Q: The target is a DUF4352 domain-containing protein from an unclassified Curtobacterium, possibly just one domain of it.

Target sequence: MAVGLLAGCSTSPATGDSNGTISDNTPSASATSTPSQAAAENPKFGQAFTFKSGLKVTISAPEAYTPSTYASGAAANNIKFNVTIENGSDEAVTPVIFQYTATAGGQAGNEIFDTEQKVGAYDGPNSVAPGASASYVIGYGFAGSADGVTVTFDPSDFVSKPATFTA

Starting 74-residue minibinder: DYEKEYKKFEIIFRRAIKFIKAMKGGNDDRARRNFREFRKIVVDFFRKQLRRMKRKGYSPRFIKAFEKFIKMLQ

In silico complex, binder last:
Amino acid sequence: MAVGLLAGCSTSPATGDSNGTISDNTPSASATSTPSQAAAENPKFGQAFTFKSGLKVTISAPEAYTPSTYASGAAANNIKFNVTIENGSDEAVTPVIFQYTATAGGQAGNEIFDTEQKVGAYDGPNSVAPGASASYVIGYGFAGSADGVTVTFDPSDFVSKPATFTA
Amino acid sequence: DYEKEYKKFEIIFRRAIKFIKAMKGGNDDRARRNFREFRKIVVDFFRKQLRRMKRKGYSPRFIKAFEKFIKMLQ
């Protein structure tokens, strides 16, 4: 897990500059990007991150919620995120294969599976075709405060560096 | 390289198992439909990766381990 981050991140010169598809996280492209910083910065919640494949991902700001009685992964502090996928790649993607890590206060949250309230990638579409878009909800339970939570998104395509969304 | 990819596939596999457990806990029609479609789509994803690895000449030992993942999902 951590080894992939070290090897991929530090040695890739193409991050942000190879084919003009990346140079920053122009997730505010429709609203004219104000971030003058290069693509080295993490996207903020609400911003879109476009991978070199053409896959575009937006994760909303965390929202507190109360899990259903039979949900798994609930803890003392439970939050959810809207995830929007705009598949600009030439292949279908499968949201249930994407990997997410939510971390707050140095602790990883428990992934919530709450079918009753449709929290969990399995309640989203099984496939997002090339050119299509989809939205779904993911959730995480924390024993402690969820303040300052970050979400790392990995499209599981074995070539992309994961993107970390922050406040 | 092979070790990092293997670990990533293990993570995907373990999360697929968590998803399966959550579907059984849900026990509704959407859960059953998603379970059937989940297996098909995940297996197709792994088969696509298997073809890529064979084209790139990954070691037979790694290919065999990857085929085992696919069989466990079927």

Where is the site?

A: It spans the target's helical V96, I97, A121 and Y122, strand residues Q99, Y100 and D154, and loop residues including E91, T94, F98, E111, F113, N126 and F158. All structures and binding effects here are model predictions, not experimental findings.

Q: What does F19I/R30M/F45E do to the binder?

A: It is predicted to be deleterious. Neither this mutant nor the start docks reliably, so contacts offer no explanation. The start remains the working design.

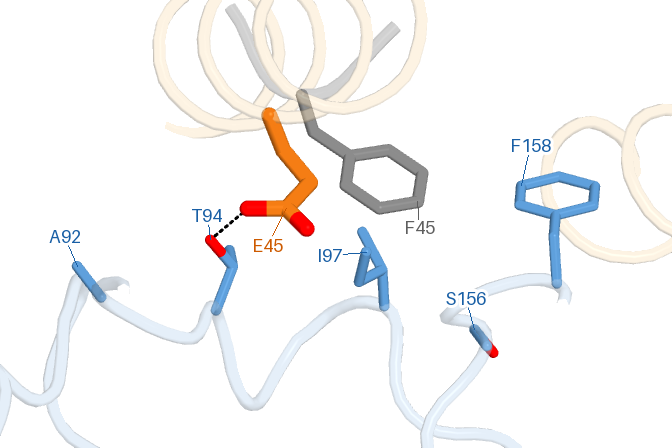
F45E near target I97 and F158, with the old side chain gray, the new one orange and target residues blue. In every panel, a dashed line is a polar contact in that particular model; the description keeps to bonds found in a majority of the models.

Q: And R15H/N34Q, in the first and second helices?

A: The prediction is deleterious, so both are dropped. Histidine is shorter than arginine and usually uncharged, but without a settled pose its role is unclear.

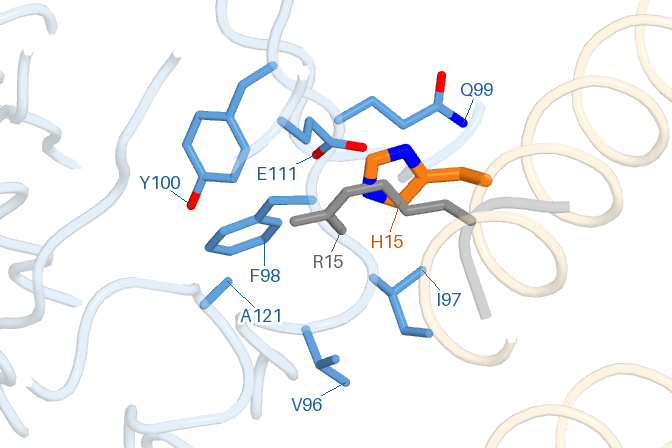
R15H near target V96, F98 and E111.

Q: What about K8G/R15K/N34D/I41L?

A: This set is also predicted to be deleterious and is discarded. Docking stays uncertain. Glycine can destabilize a helix, though no mutation is isolated here.

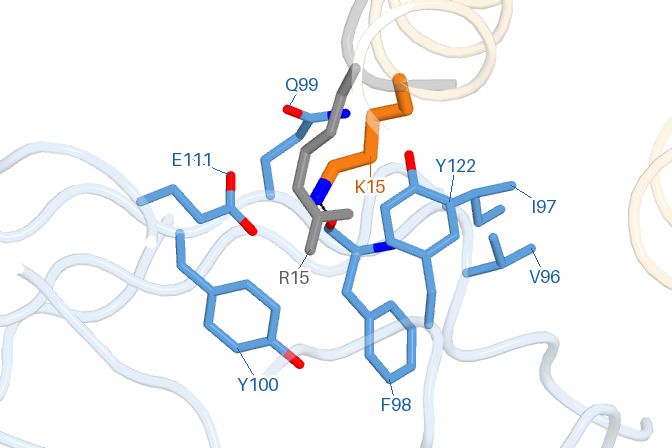
R15K near target F98, Y100 and E111.

Q: How does A22V/E37D fare?

A: It is predicted to be neutral. Enlarging a side chain in the first helix and shortening one in the second leaves the pose unresolved, and the start stays.

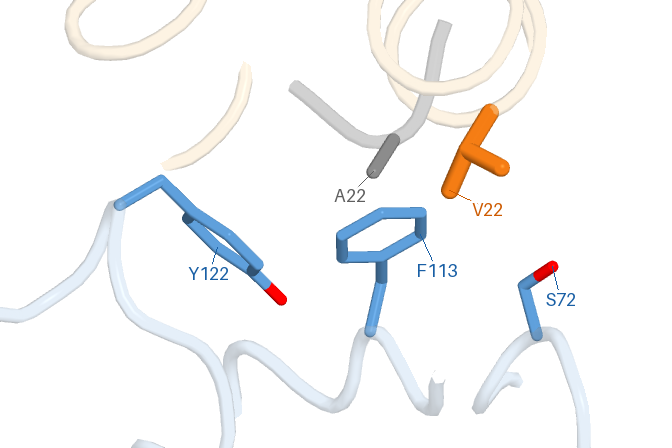
A22V near target S72, F113 and Y122.

Q: What of D28F, in the loop between those helices?

A: Alone, it is predicted to be deleterious and is not kept. An aromatic ring replaces a charge, with no dependable interface to interpret.

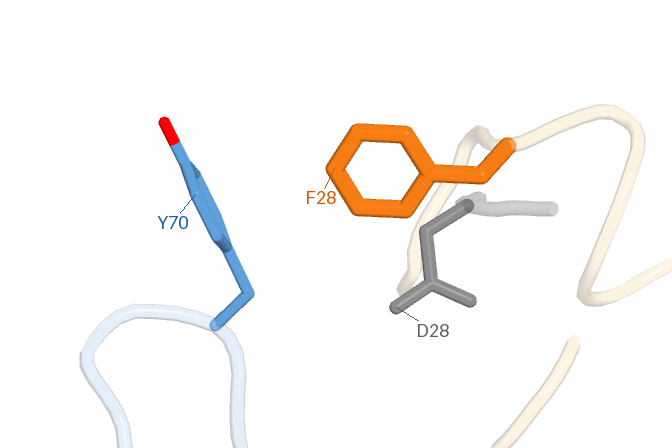
D28F near target Y70, with the old binder overlaid on the new pose.

Q: And I12L, in the first helix?

A: Moving that side-chain branch is predicted to be deleterious. The binder's placement is still too uncertain to say why, and I12 stays.

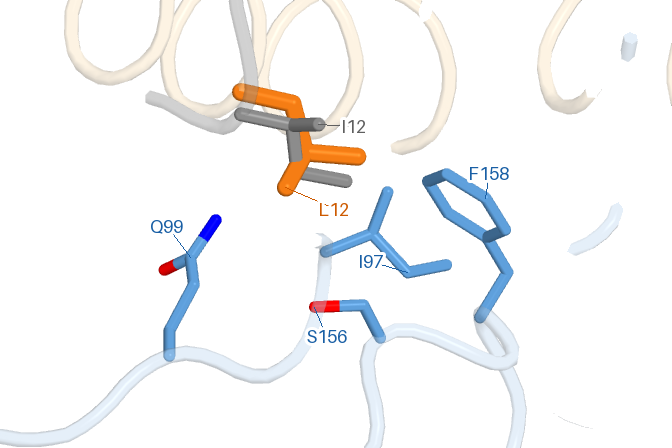
I12L near target I97, Q99 and F158.

Q: What does F19I do alone?

A: It is predicted to be beneficial, and this becomes the working design. A defined pose emerges, with binder I19 against target F113 and Y122. A compact hydrophobic side chain may fit these rings better than another ring does. The first mutant's setback therefore probably involves R30M, F45E or both.

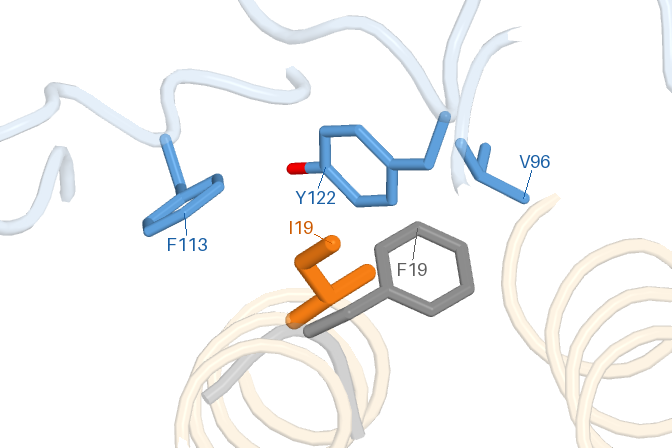
F19I near target V96, F113 and Y122.

Q: How about R15E/K18M/F38V?

A: The prediction is strongly deleterious: the defined pose disappears, and the mutant is dropped. In the working design, binder R15 hydrogen-bonds to the backbone of target V96 and F98, rests against Y100 and forms a salt bridge with E111. Binder K18 grazes target F113, and F38 meets V96. Glutamate cannot donate those hydrogen bonds and should repel E111, making R15E the likeliest cause, though it is not isolated.

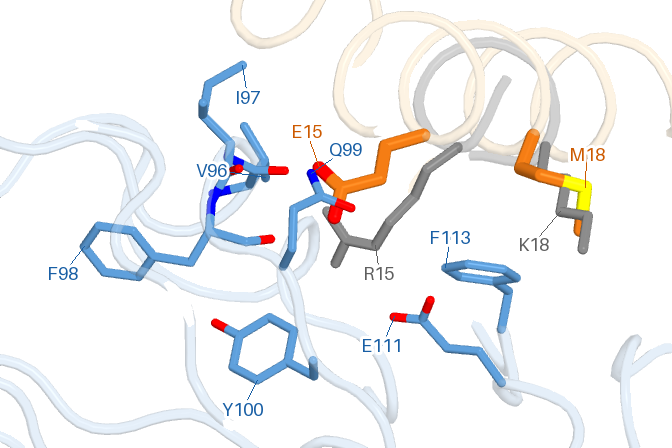
R15E and K18M near target F98, E111 and F113, with the mutant overlaid on the earlier pose.

Q: What happens with D28F/A31S?

A: The pair is predicted to be beneficial and joins the working design. Neither position holds a lasting target contact before or after. Binder R30 no longer sits near target K118, which may relieve repulsion. D28F fares differently than it does alone on the start, so either A31S or the I19 background could matter.

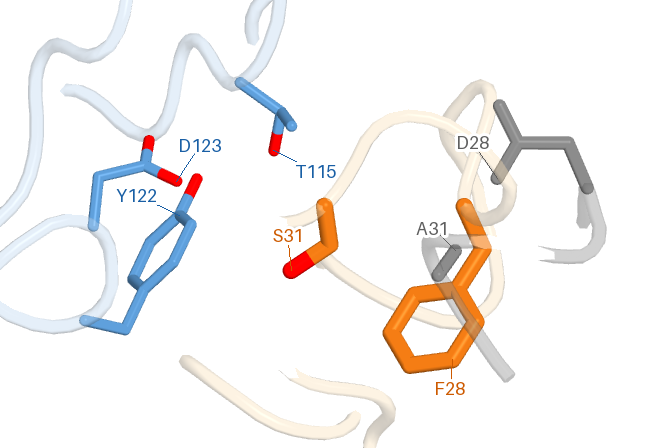
D28F and A31S near target T115, Y122 and D123, with the old binder overlaid on the new pose.

Q: And K8E/I19T/M23I/E37D?

A: This is predicted to be strongly deleterious, leaving no reliable pose, and none is kept. Beforehand, binder K8 pairs with target D154 and touches F158, I19 lies against F113 and Y122, M23 meets Y122, and E37 brushes N126. Reversing the charge near D154 and putting polar threonine against the rings are both plausible causes.

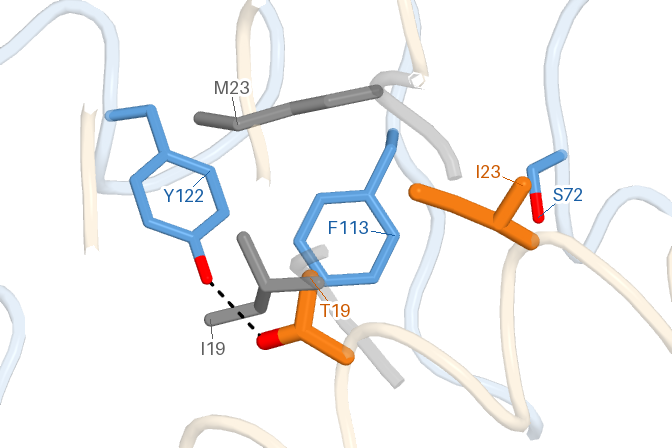
I19T and M23I near target S72, F113 and Y122.

Q: What about N34K/F35Y/I41L/K56E, all in the second helix?

A: These are predicted to be beneficial together, and all carry forward. N34 has no stable target contact, whereas the longer K34 lies against target Y122 and hydrogen-bonds to its backbone. Binder I41 contacts target N126, and L41 adds T94 and V96. Positions 35 and 56 stay off the interface. Better reach at 34 and 41 may explain the gain.

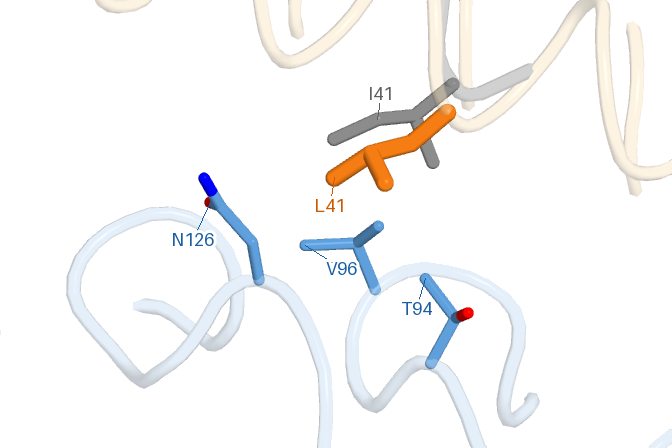
I41L near target T94, V96 and N126.

Q: How does A22V/F38V/V42Y do?

A: The prediction is beneficial, giving a new working design. Binder V22 keeps alanine's contact with target F113 and adds S72. Shrinking F38 leaves only glancing contact with target V96 and Y122. Where V42 just skims target I97, Y42 nestles against V96 and I97 and hydrogen-bonds to the V96 backbone. The smaller V38 may make room for tyrosine. A22V and F38V each appear in earlier mutants that bring no gain, so context probably matters.

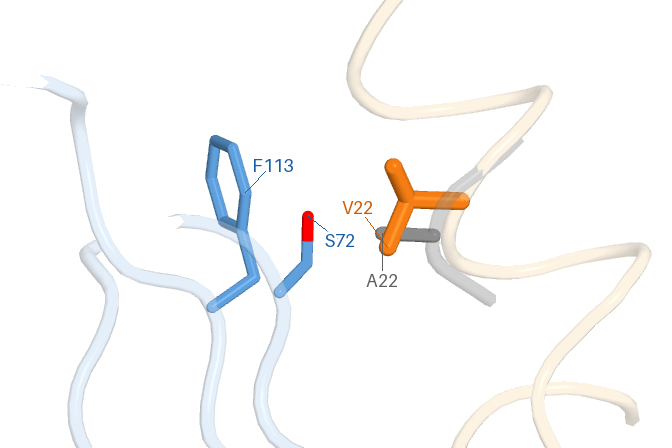
A22V near target S72 and F113.

Q: What of I11L/E37V/L41R/F45L?

A: It is predicted to be deleterious and is set aside. Binder L11 engages target Q99 more closely than I11, including through a backbone hydrogen bond. However, V37 gives up E37's hydrogen bond to target N126, R41 trades N126 contact for a hydrogen bond to S127, and L45 keeps F158 but loses I97. Contacts also shift elsewhere, with binder V22 leaving target S72. The losses apparently outweigh the additions.

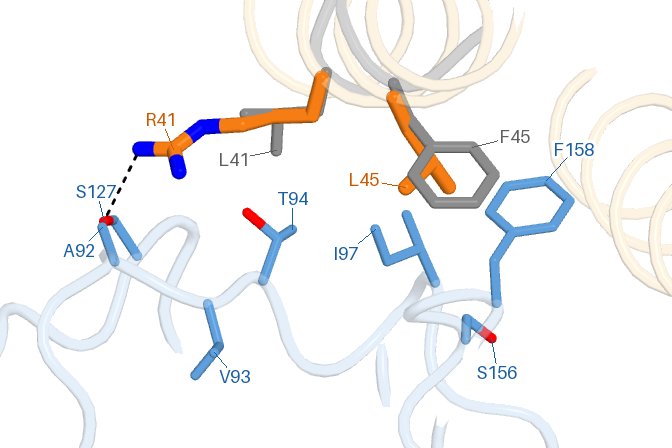
L41R and F45L near target T94, I97, S127 and F158, with the old binder overlaid on the new pose.

Q: And D29L/F62L, in the second and third helices?

A: Both enter the working design, as the pair is predicted to be beneficial. Neither position consistently touches the target, before or after. An effect on the binder's own fold is possible, but the contacts do not explain the gain.

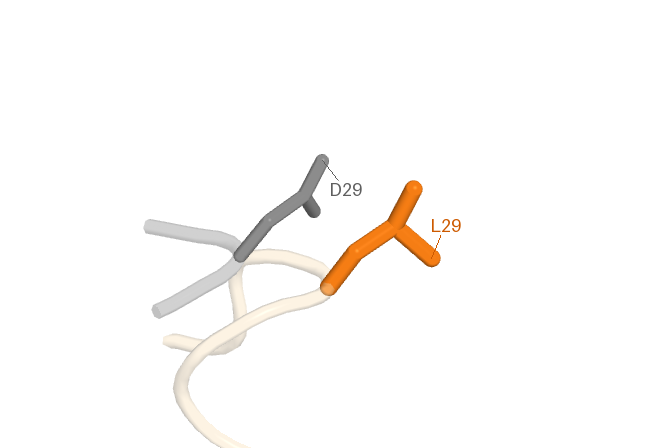
D29L, with no target residue close enough to be drawn.

Q: What does E5I/E37D do?

A: The predicted effect is deleterious, so neither is kept. Binder E5 rests against target F158, while I5 loses that contact despite being more hydrophobic. D37 preserves the hydrogen bond to target N126. That points tentatively to position 5, although shortening E37 may also cost something.

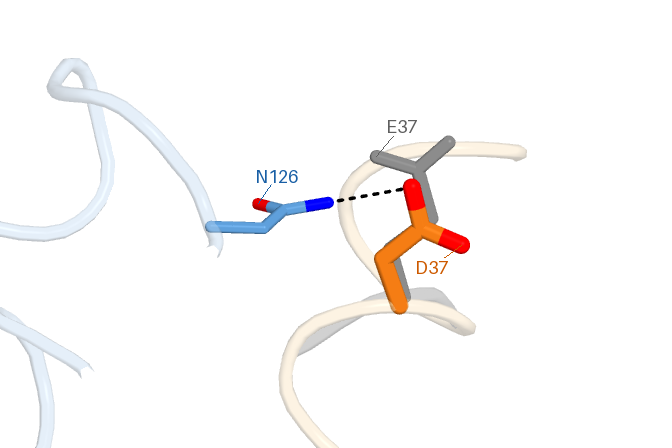
E37D near target N126.

Q: How about F9L/Y58A?

A: It is predicted to be neutral, and the working design stands. Binder F9 presses against target F158, which L9 only brushes. Loop position 58 has no persistent target contact either way. The fuller contact at 9 seems dispensable in this pairing.

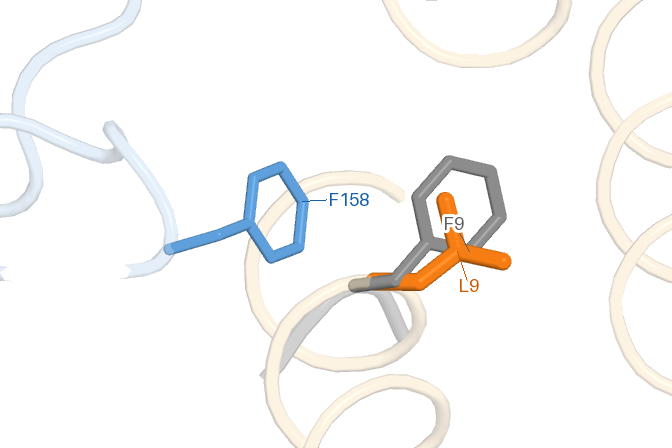
F9L near target F158.

Q: Which design is best overall?

A: The one combining F19I/A22V/D28F/D29L/A31S/N34K/F35Y/F38V/I41L/V42Y/K56E/F62L. It is predicted to be far better than the start, with a confidently modelled interface.

Final sequence: DYEKEYKKFEIIFRRAIKIIKVMKGGNFLRSRRKYREVRKLYVDFFRKQLRRMKREGYSPRLIKAFEKFIKMLQ

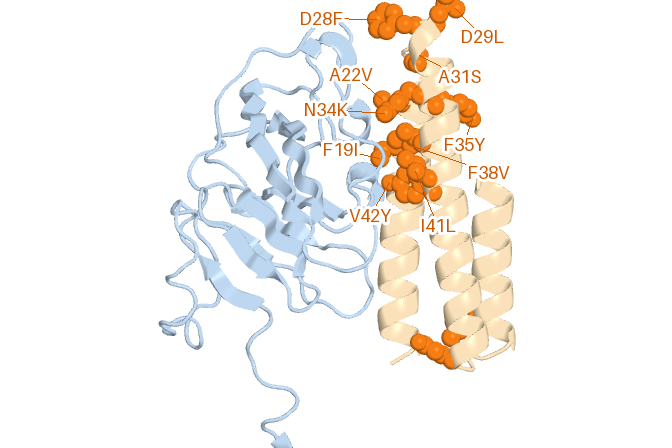
The final complex, with the target pale blue, the binder pale orange and side chains that differ from the start as orange spheres.

Q: What does this target want from a binder?

A: The predictions favor hydrophobic packing supported by well-placed polar groups, supplied by the binder's first two helices. Target F113 and Y122 take aliphatic side chains at binder 19, 22 and 23, with isoleucine at 19 the clearest single gain. Around target T94, V96 and I97, the favored set is binder L41, Y42 and F45, alongside a small V38. Target F158 is surrounded by binder E5, K8, F9, I12, F45 and Q49, with leucine apparently tolerated at 9.

Positive binder residues meet the target's acids: K8 with D154, R15 with E111 and K48 with E91. Binder R15, K34 and Y42 also hydrogen-bond to target backbone, while K34 and E37 do so with N126.

The predictions argue against acids at 8 or 15, threonine or phenylalanine at 19, and giving up the contacts of E5, E37, L41 and F45. Most of these cautions come from combined mutations, so they apply less certainly to any single position.